A nanobody against a helical site on a Subtercola dehydrogenase

A surface that mixes charged and oily groups poses a double problem: a binder has to cover the nonpolar patches while compensating any charge that it deprives of water. The largely helical site studied here, on 3-hydroxyacyl-CoA dehydrogenase from Subtercola, was such a surface. All structures and effects on binding described below were predicted by computer, and none was measured in a laboratory.

Target sequence: MEPRVSEPHDTEPQGILESLTLSVLEVLAGVRDLDQMARWVSEDVYRHLMQRVVLSARARQVKGERFIRPTFTIGRTVHSEPAPGIIEGVVIVHGKARTRAVALRLERLESRWRASAINVL

Starting nanobody: EVQLVESGGGVVQPGGSLRLSCAASGFRFSYSITYWYRQAAGIERELIASIGALGSTDYVDSVKGRFTISRDNSENTMYLQMNSLRAEDTGLYYCAAFVFRRRGGRDYWGQGTLVTVSS

Folding the sequences together gives this model.
Amino acid sequence: MEPRVSEPHDTEPQGILESLTLSVLEVLAGVRDLDQMARWVSEDVYRHLMQRVVLSARARQVKGERFIRPTFTIGRTVHSEPAPGIIEGVVIVHGKARTRAVALRLERLESRWRASAINVL
Amino acid sequence: EVQLVESGGGVVQPGGSLRLSCAASGFRFSYSITYWYRQAAGIERELIASIGALGSTDYVDSVKGRFTISRDNSENTMYLQMNSLRAEDTGLYYCAAFVFRRRGGRDYWGQGTLVTVSS
């Protein structure tokens, strides 16, 4: 249901960045519903994730691959606050086969943060 | 202007069926997350079904297998097919949508349509 998203309850920048990063990777892997992220991202981010989810699902279907739940481990998180209400960060994530970096930009909207950019590097 | 207008409510006997409709204007269902809520007398409004932008659906346990949410993008209309209705399904049914706006997403609500299940 709509309120059952994995919310970043932590108000600290690192916790928010790491929670969103894991959620994005889970969405792209097909184990988390994109709708759970809608309230935490901008429209542009949501639309880009939607395209990526469709492409990822088609690739799995065409190959007939068995679904395998990925395991992610947060490595390092670096962030800065270049202006009031703006956080920019990079989260390093270790998977089984490789390490990835996820770059995020967060903007304060009223009483919450939302991601205005997410790039899986 | 975003508007949601429900229709299709009425009086039905236990075991009967109804189909609710929610017509949208000011946005497209294909780019939103949409929901059905219900509210019985004296109870807080309950989320009962949702359909996401990519068409994924979710239901509360009490309606799984009996209710089906769907949408027709060409008519910009969402539906709730309600089968095997029970007395406890009586209530006011609301359509709702999460719609992206320039300053972030917002929730919009319809006025509701009444469903009464009685013998």
């Amino acid at each position: 249901m709509e309120p059952r998203v994995s919310e970043p309850h932590d108000t600290e920048p690192q916790g928010i960045l790491e929670s969103l990063t894991l959620s994005v990777l889970e969405v792209l892997a097909g184990v988390r519903d994109l709708d759970q992220m809608a309230r935490w991202v901008s429209e542009d981010v949501y639309r880009h994730l939607m395209q990526r989810v469709v492409l990822s699902a088609r690739a799995r279907q065409v190959k007939g691959e068995r679904f395998i739940r990925p395991t992610f481990t947060i490595g390092r998180t670096v962030h800065s606050e270049p202006a009031p209400g703006i956080i920019e960060g990079v989260v390093i994530v270790h998977g089984k086969a490789r390490t990835r970096a996820v770059a995020l930009r967060l903007e304060r909207l009223e009483s919450r943060w939302r991601a205005s950019a997410i790039n899986v590097l | 202007e975003v508007q949601l207008v429900e229709s299709g409510g009425g009086v039905v006997q236990p075991g009967g069926s109804l189909r609710l409709s929610c017509a949208a204007s000011g946005f497209r269902f294909s780019y939103s997350i949409t929901y059905w809520y219900r509210q019985a007398a004296g109870i807080e409004r309950e989320l009962i079904a949702s359909i996401g932008a990519l068409g994924s659906t979710d239901y509360v346990d009490s309606v799984k297998g009996r209710f089906t949410i769907s949408r027709d993008n060409s008519e910009n209309t969402m539906y709730l097919q309600m089968n095997s209705l029970r007395a406890e399904d009586t209530g006011l049914y609301y359509c709702a949508a999460f719609v992206f706006r320039r300053r972030g997403g917002r929730d919009y609500w319809g006025q509701g349509t009444l469903v009464t299940v009685s013998s």

Residues are numbered sequentially along each chain, without an antibody numbering scheme. Each variant was made from the best design so far, initially the starting nanobody, and compared with it.

The first variant changed F to Y at position 100 and D to E at position 107, both in the nanobody's CDR3 loop. F100 had rested against target A38, S42, E43 and Y46, while D107 formed a salt bridge with target R39. Computed binding went down sharply, and no reliable pose emerged. Either the added hydroxyl or the longer acid might have spoiled a close fit.

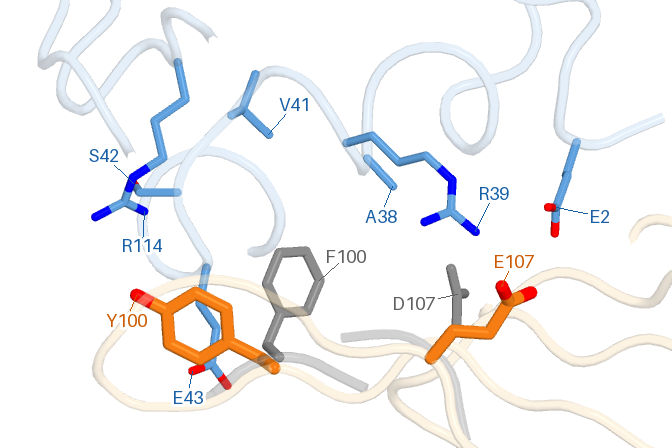
F to Y at position 100 and D to E at position 107, overlaid on the earlier pose near target A38, R39 and E43, with old side chains gray, new ones orange and target residues blue. Each close-up shows one of several predicted models, with close polar atoms joined by dashes; the discussion ignores those that don't recur across predictions.

Next came I to V at position 33, which lay against target D35, together with F to L at position 100. Computed binding fell far, leaving the nanobody's placement uncertain. Both replacements removed nonpolar surface, a plausible cost that could not be assigned to either alone.

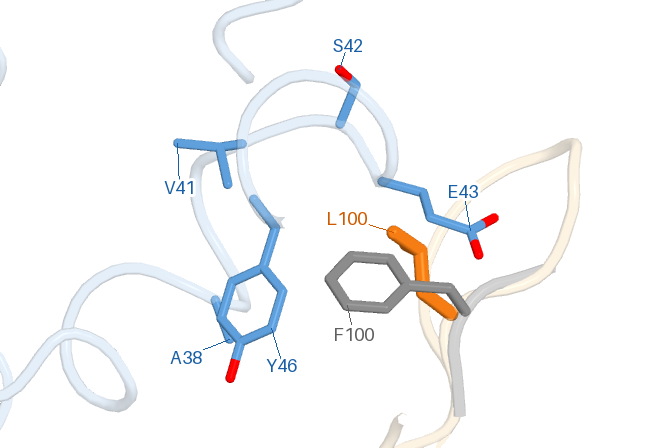
F to L at position 100, laid onto the earlier pose beside target A38, E43 and Y46.

Another variant paired F to H at position 100 with Y to K at position 35, where tyrosine had hydrogen-bonded to target R39. Computed binding went down. H100 kept much of the old ring's packing and bonded to the backbone of target A38, and the CDR2 loop gained contacts with target L34 and D35. K35, however, found no steady partner, perhaps because its positive charge was unwelcome near an arginine.

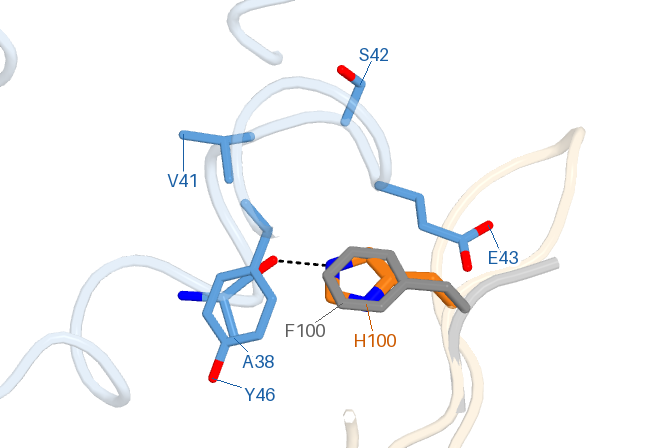
F to H at position 100, among target A38, S42, E43 and Y46.

Replacing Y with N at position 35 and D with L at position 107 altered both polar partners of target R39. The drop in computed binding was large, with no dependable pose. Leucine cannot form a salt bridge, and asparagine was probably too short to stand in for tyrosine.

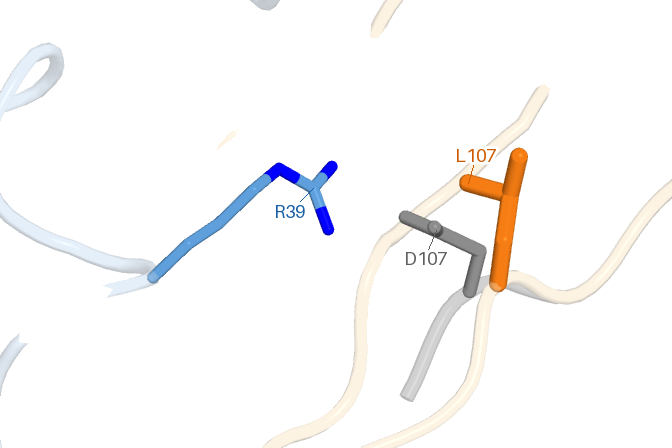
D to L at position 107, superimposed on the earlier pose with target R39.

The following variant combined Y to H at position 35, again beside target R39, with A to Y at position 53, where alanine had touched target Y46. Computed binding went down steeply, and the new contacts could not be trusted. A ring may have overfilled the space of a methyl group, although histidine could also have missed the hydrogen bond.

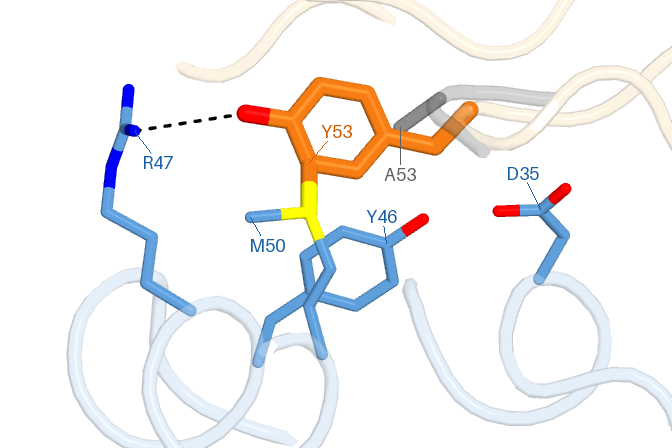
A to Y at position 53, near target D35, Y46, R47 and M50.

R to G at position 103 removed a CDR3 side chain that only grazed target L109. Computed binding stayed about level, and the replacement was not kept. Glycine brushed target L109 and R114, and the arginine had apparently contributed little.

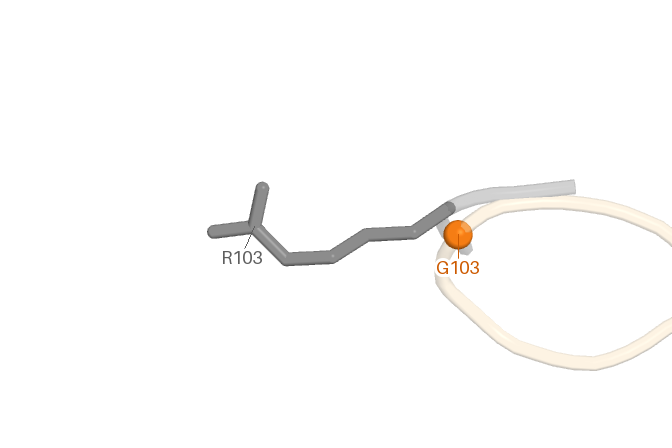
R to G at position 103, with no target residue near enough to be drawn.

In CDR2, L to W at position 54 enlarged a residue that sat on target M50 and V53. This sent computed binding far down, with no convincing pose. The patch was nonpolar, but the broad, rigid indole was presumably the wrong shape for it.

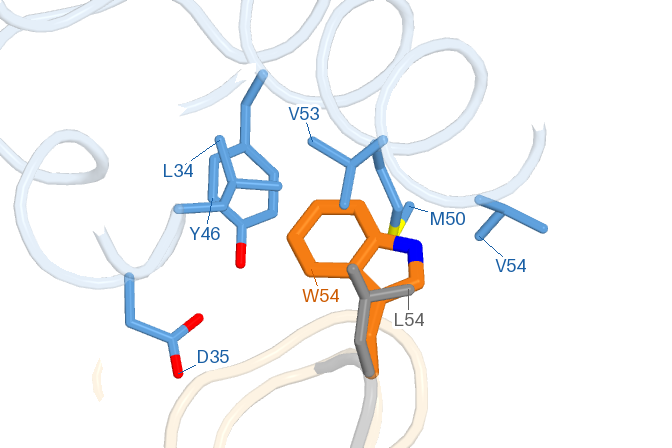
L to W at position 54, placed on the earlier pose near target M50, V53 and V54.

In CDR1, Y to F at position 31 took the hydroxyl off a ring that leaned on target R47. Computed binding went up, making this the best design so far. F31 reached target E43, Y46 and M50 as well as R47. Without a hydroxyl to keep hydrated, the ring could probably settle more fully against the helix.

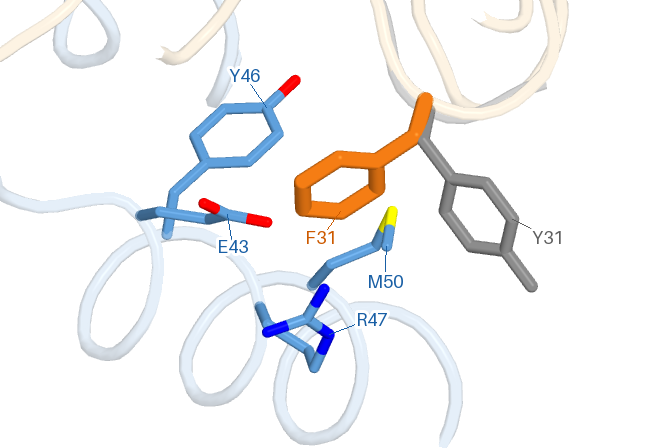
Y to F at position 31, facing target E43, Y46, R47 and M50.

With F31 in place, Y to D at position 59 was combined with F to L at position 100. Y59 had merely skimmed target M1, whereas F100 lay among target A38, S42, E43 and Y46. Computed binding dropped heavily, and the pose was unresolved. The similar result with the earlier leucine pointed toward loss of the ring, though neither variant isolated it.

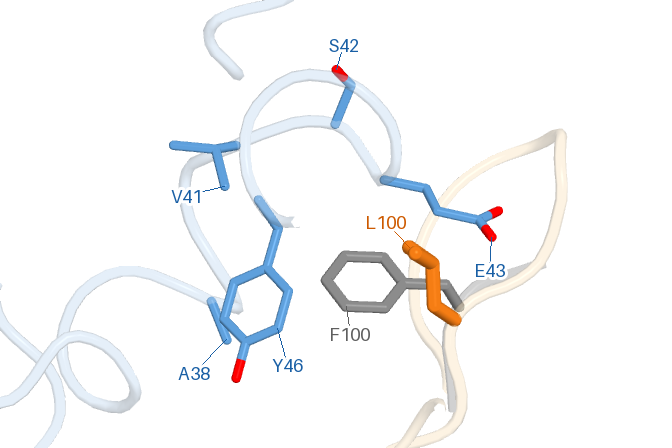
F to L at position 100, overlaid on the earlier pose among target A38, S42, E43 and Y46.

The next variant carried F to I at position 31 and D to K at position 58. The ring had covered target E43, Y46, R47 and M50, and the aspartate had touched target M1. Computed binding rose, and both replacements were carried forward. I31 held target Y46, R47 and M50, K58 formed a salt bridge with target D33, and nanobody A53 gained contact with target M50. The new charge pair may have helped, but its effect was not separated from that of isoleucine.

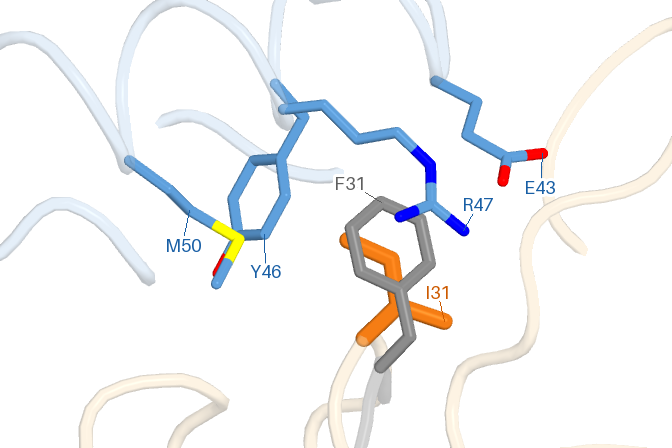
F to I at position 31, alongside target E43, Y46, R47 and M50.

I to L at position 33 was then tried with G to M at position 52. The isoleucine had packed against target D35, which the glycine scarcely reached. Computed binding went down, although L33 met target D35 and A38 and M52 also lay against that aspartate. The contacts did not explain the loss; possibly the loop needed glycine's flexibility.

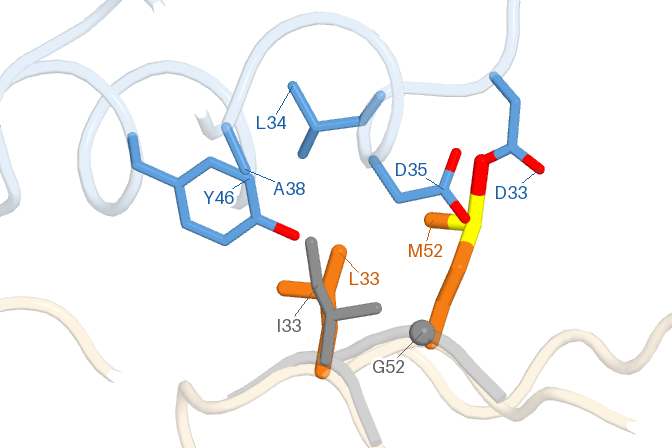
I to L at position 33 and G to M at position 52, near target D33, D35 and A38.

F to W at position 98 widened a ring that rested on target A38 and R39. Computed binding declined. Tryptophan touched the same residues, so its extra bulk brought no new partner and may have fitted less comfortably.

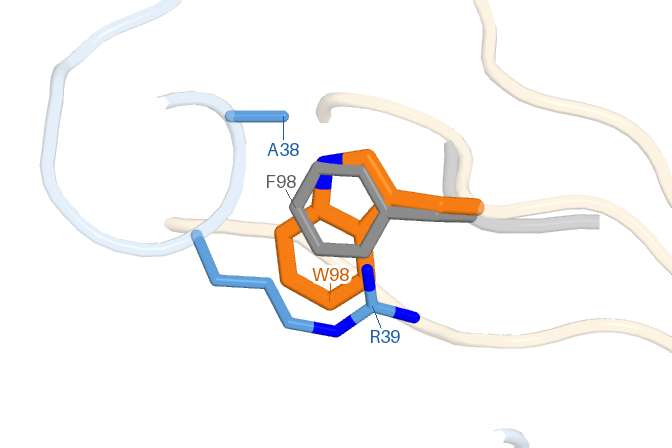
F to W at position 98, against target A38 and R39.

A further variant made the replacements I to Y at position 31 and R to S at position 101. Isoleucine had contacted target Y46, R47 and M50, while the arginine had no lasting partner. Computed binding went down a long way. Y31 retained only target R47, and S101 remained unengaged. This agreed with the earlier advantage of phenylalanine over tyrosine, although serine may have shared the blame.

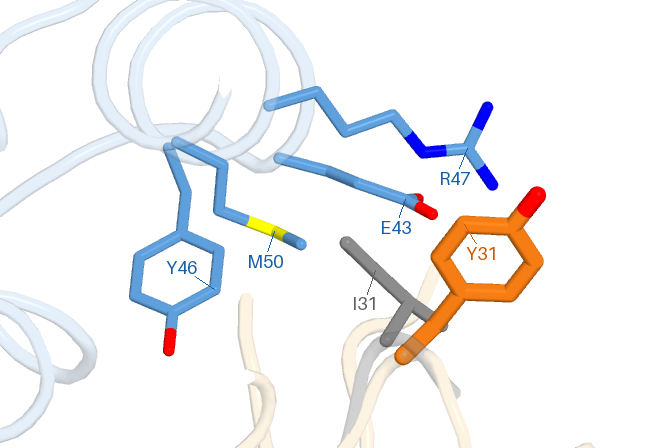
I to Y at position 31, beside target E43, Y46, R47 and M50.

R to T at position 28, where arginine had made no steady contact, was paired with I to L at position 33, beside target D35. Computed binding went up, and this became the best design so far. T28 lightly touched target R47, and L33 spanned target D35 and A38. Nanobody R101 and R102 gained backbone hydrogen bonds to target R114, while I31 lost target Y46. Removing a positive charge near target R47 may have helped. Since L33 had now appeared in both a gain and a loss, its own contribution remained uncertain.

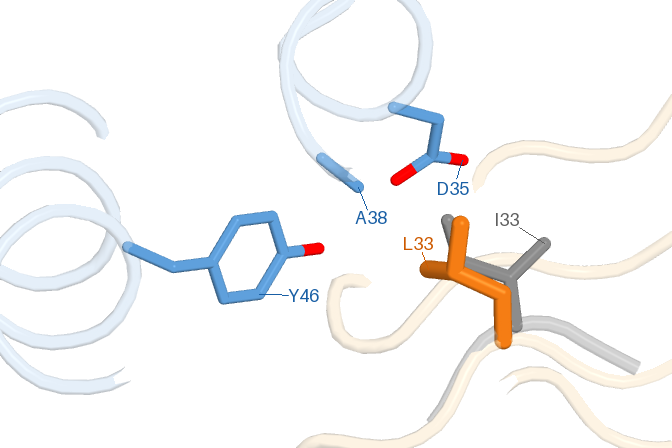
I to L at position 33, with target D35, A38 and Y46.

On that background, F to K at position 100 put a flexible cation where the ring had met target A38, S42, E43 and Y46. Computed binding fell sharply. Lysine hydrogen-bonded to the backbone of target A38 and V41 and touched E43, but the packing on target Y46 and the loop's bonds to target R114 disappeared. The new polar bonds seemingly could not repay those losses.

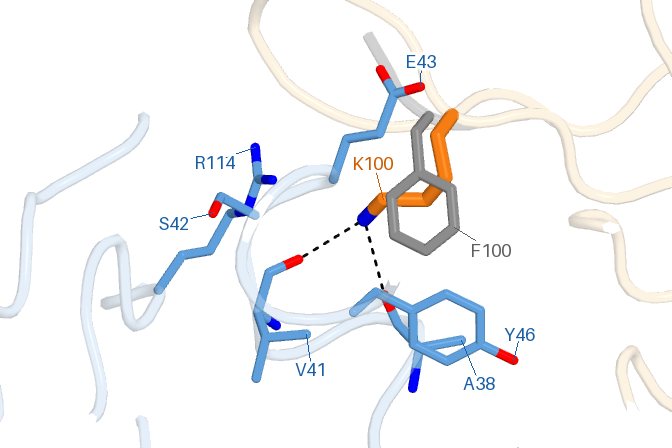
F to K at position 100, shown with target A38, V41, E43, Y46 and R114.

L to P at position 33 came with S to K at position 56. Leucine had touched target D35 and A38, and serine had hydrogen-bonded to target D33. Computed binding was essentially unchanged, and neither replacement was retained. P33 kept target A38, K56 lay against target D33, and nanobody L54 extended to target L34 and V54. Added packing may have balanced the lost contacts.

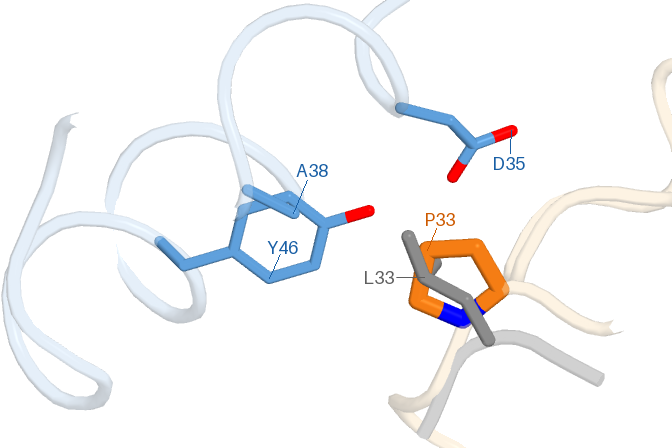
L to P at position 33, near target D35, A38 and Y46.

The best design overall therefore carried T28, I31, L33 and K58. Its computed binding was far above that of the starting nanobody, and its interface was predicted with confidence.

Final nanobody: EVQLVESGGGVVQPGGSLRLSCAASGFTFSISLTYWYRQAAGIERELIASIGALGSTKYVDSVKGRFTISRDNSENTMYLQMNSLRAEDTGLYYCAAFVFRRRGGRDYWGQGTLVTVSS

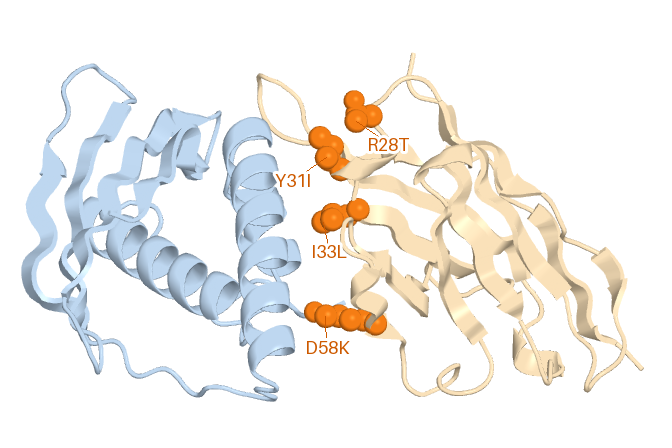
The whole final complex, with the target pale blue, the nanobody pale orange and the side chains that differ from the start as orange spheres.

Taken together, the predictions favored closely fitted nonpolar side chains on the nanobody. F100 lay among target A38, S42, E43 and Y46, F98 against target A38 and R39, and a small A53 and medium L54 over target Y46, M50 and V53. Position 31 did better with phenylalanine or isoleucine than with tyrosine, and leucine was accommodated at position 33. Around this packing, the favored design kept Y35 and D107 as partners of target R39, S56 bonded to target D33, and the CDR3 backbone bonded to target R114. T28 and K58 accompanied gains, but neither was tested alone or figured among the final model's main contacts.

The predictions argued against tryptophan at positions 54 and 98 and lysine at position 100. Paired replacements also cautioned, less directly, against bulk at positions 52 and 53, other substitutes for F100, and disturbing the polar partners of target R39.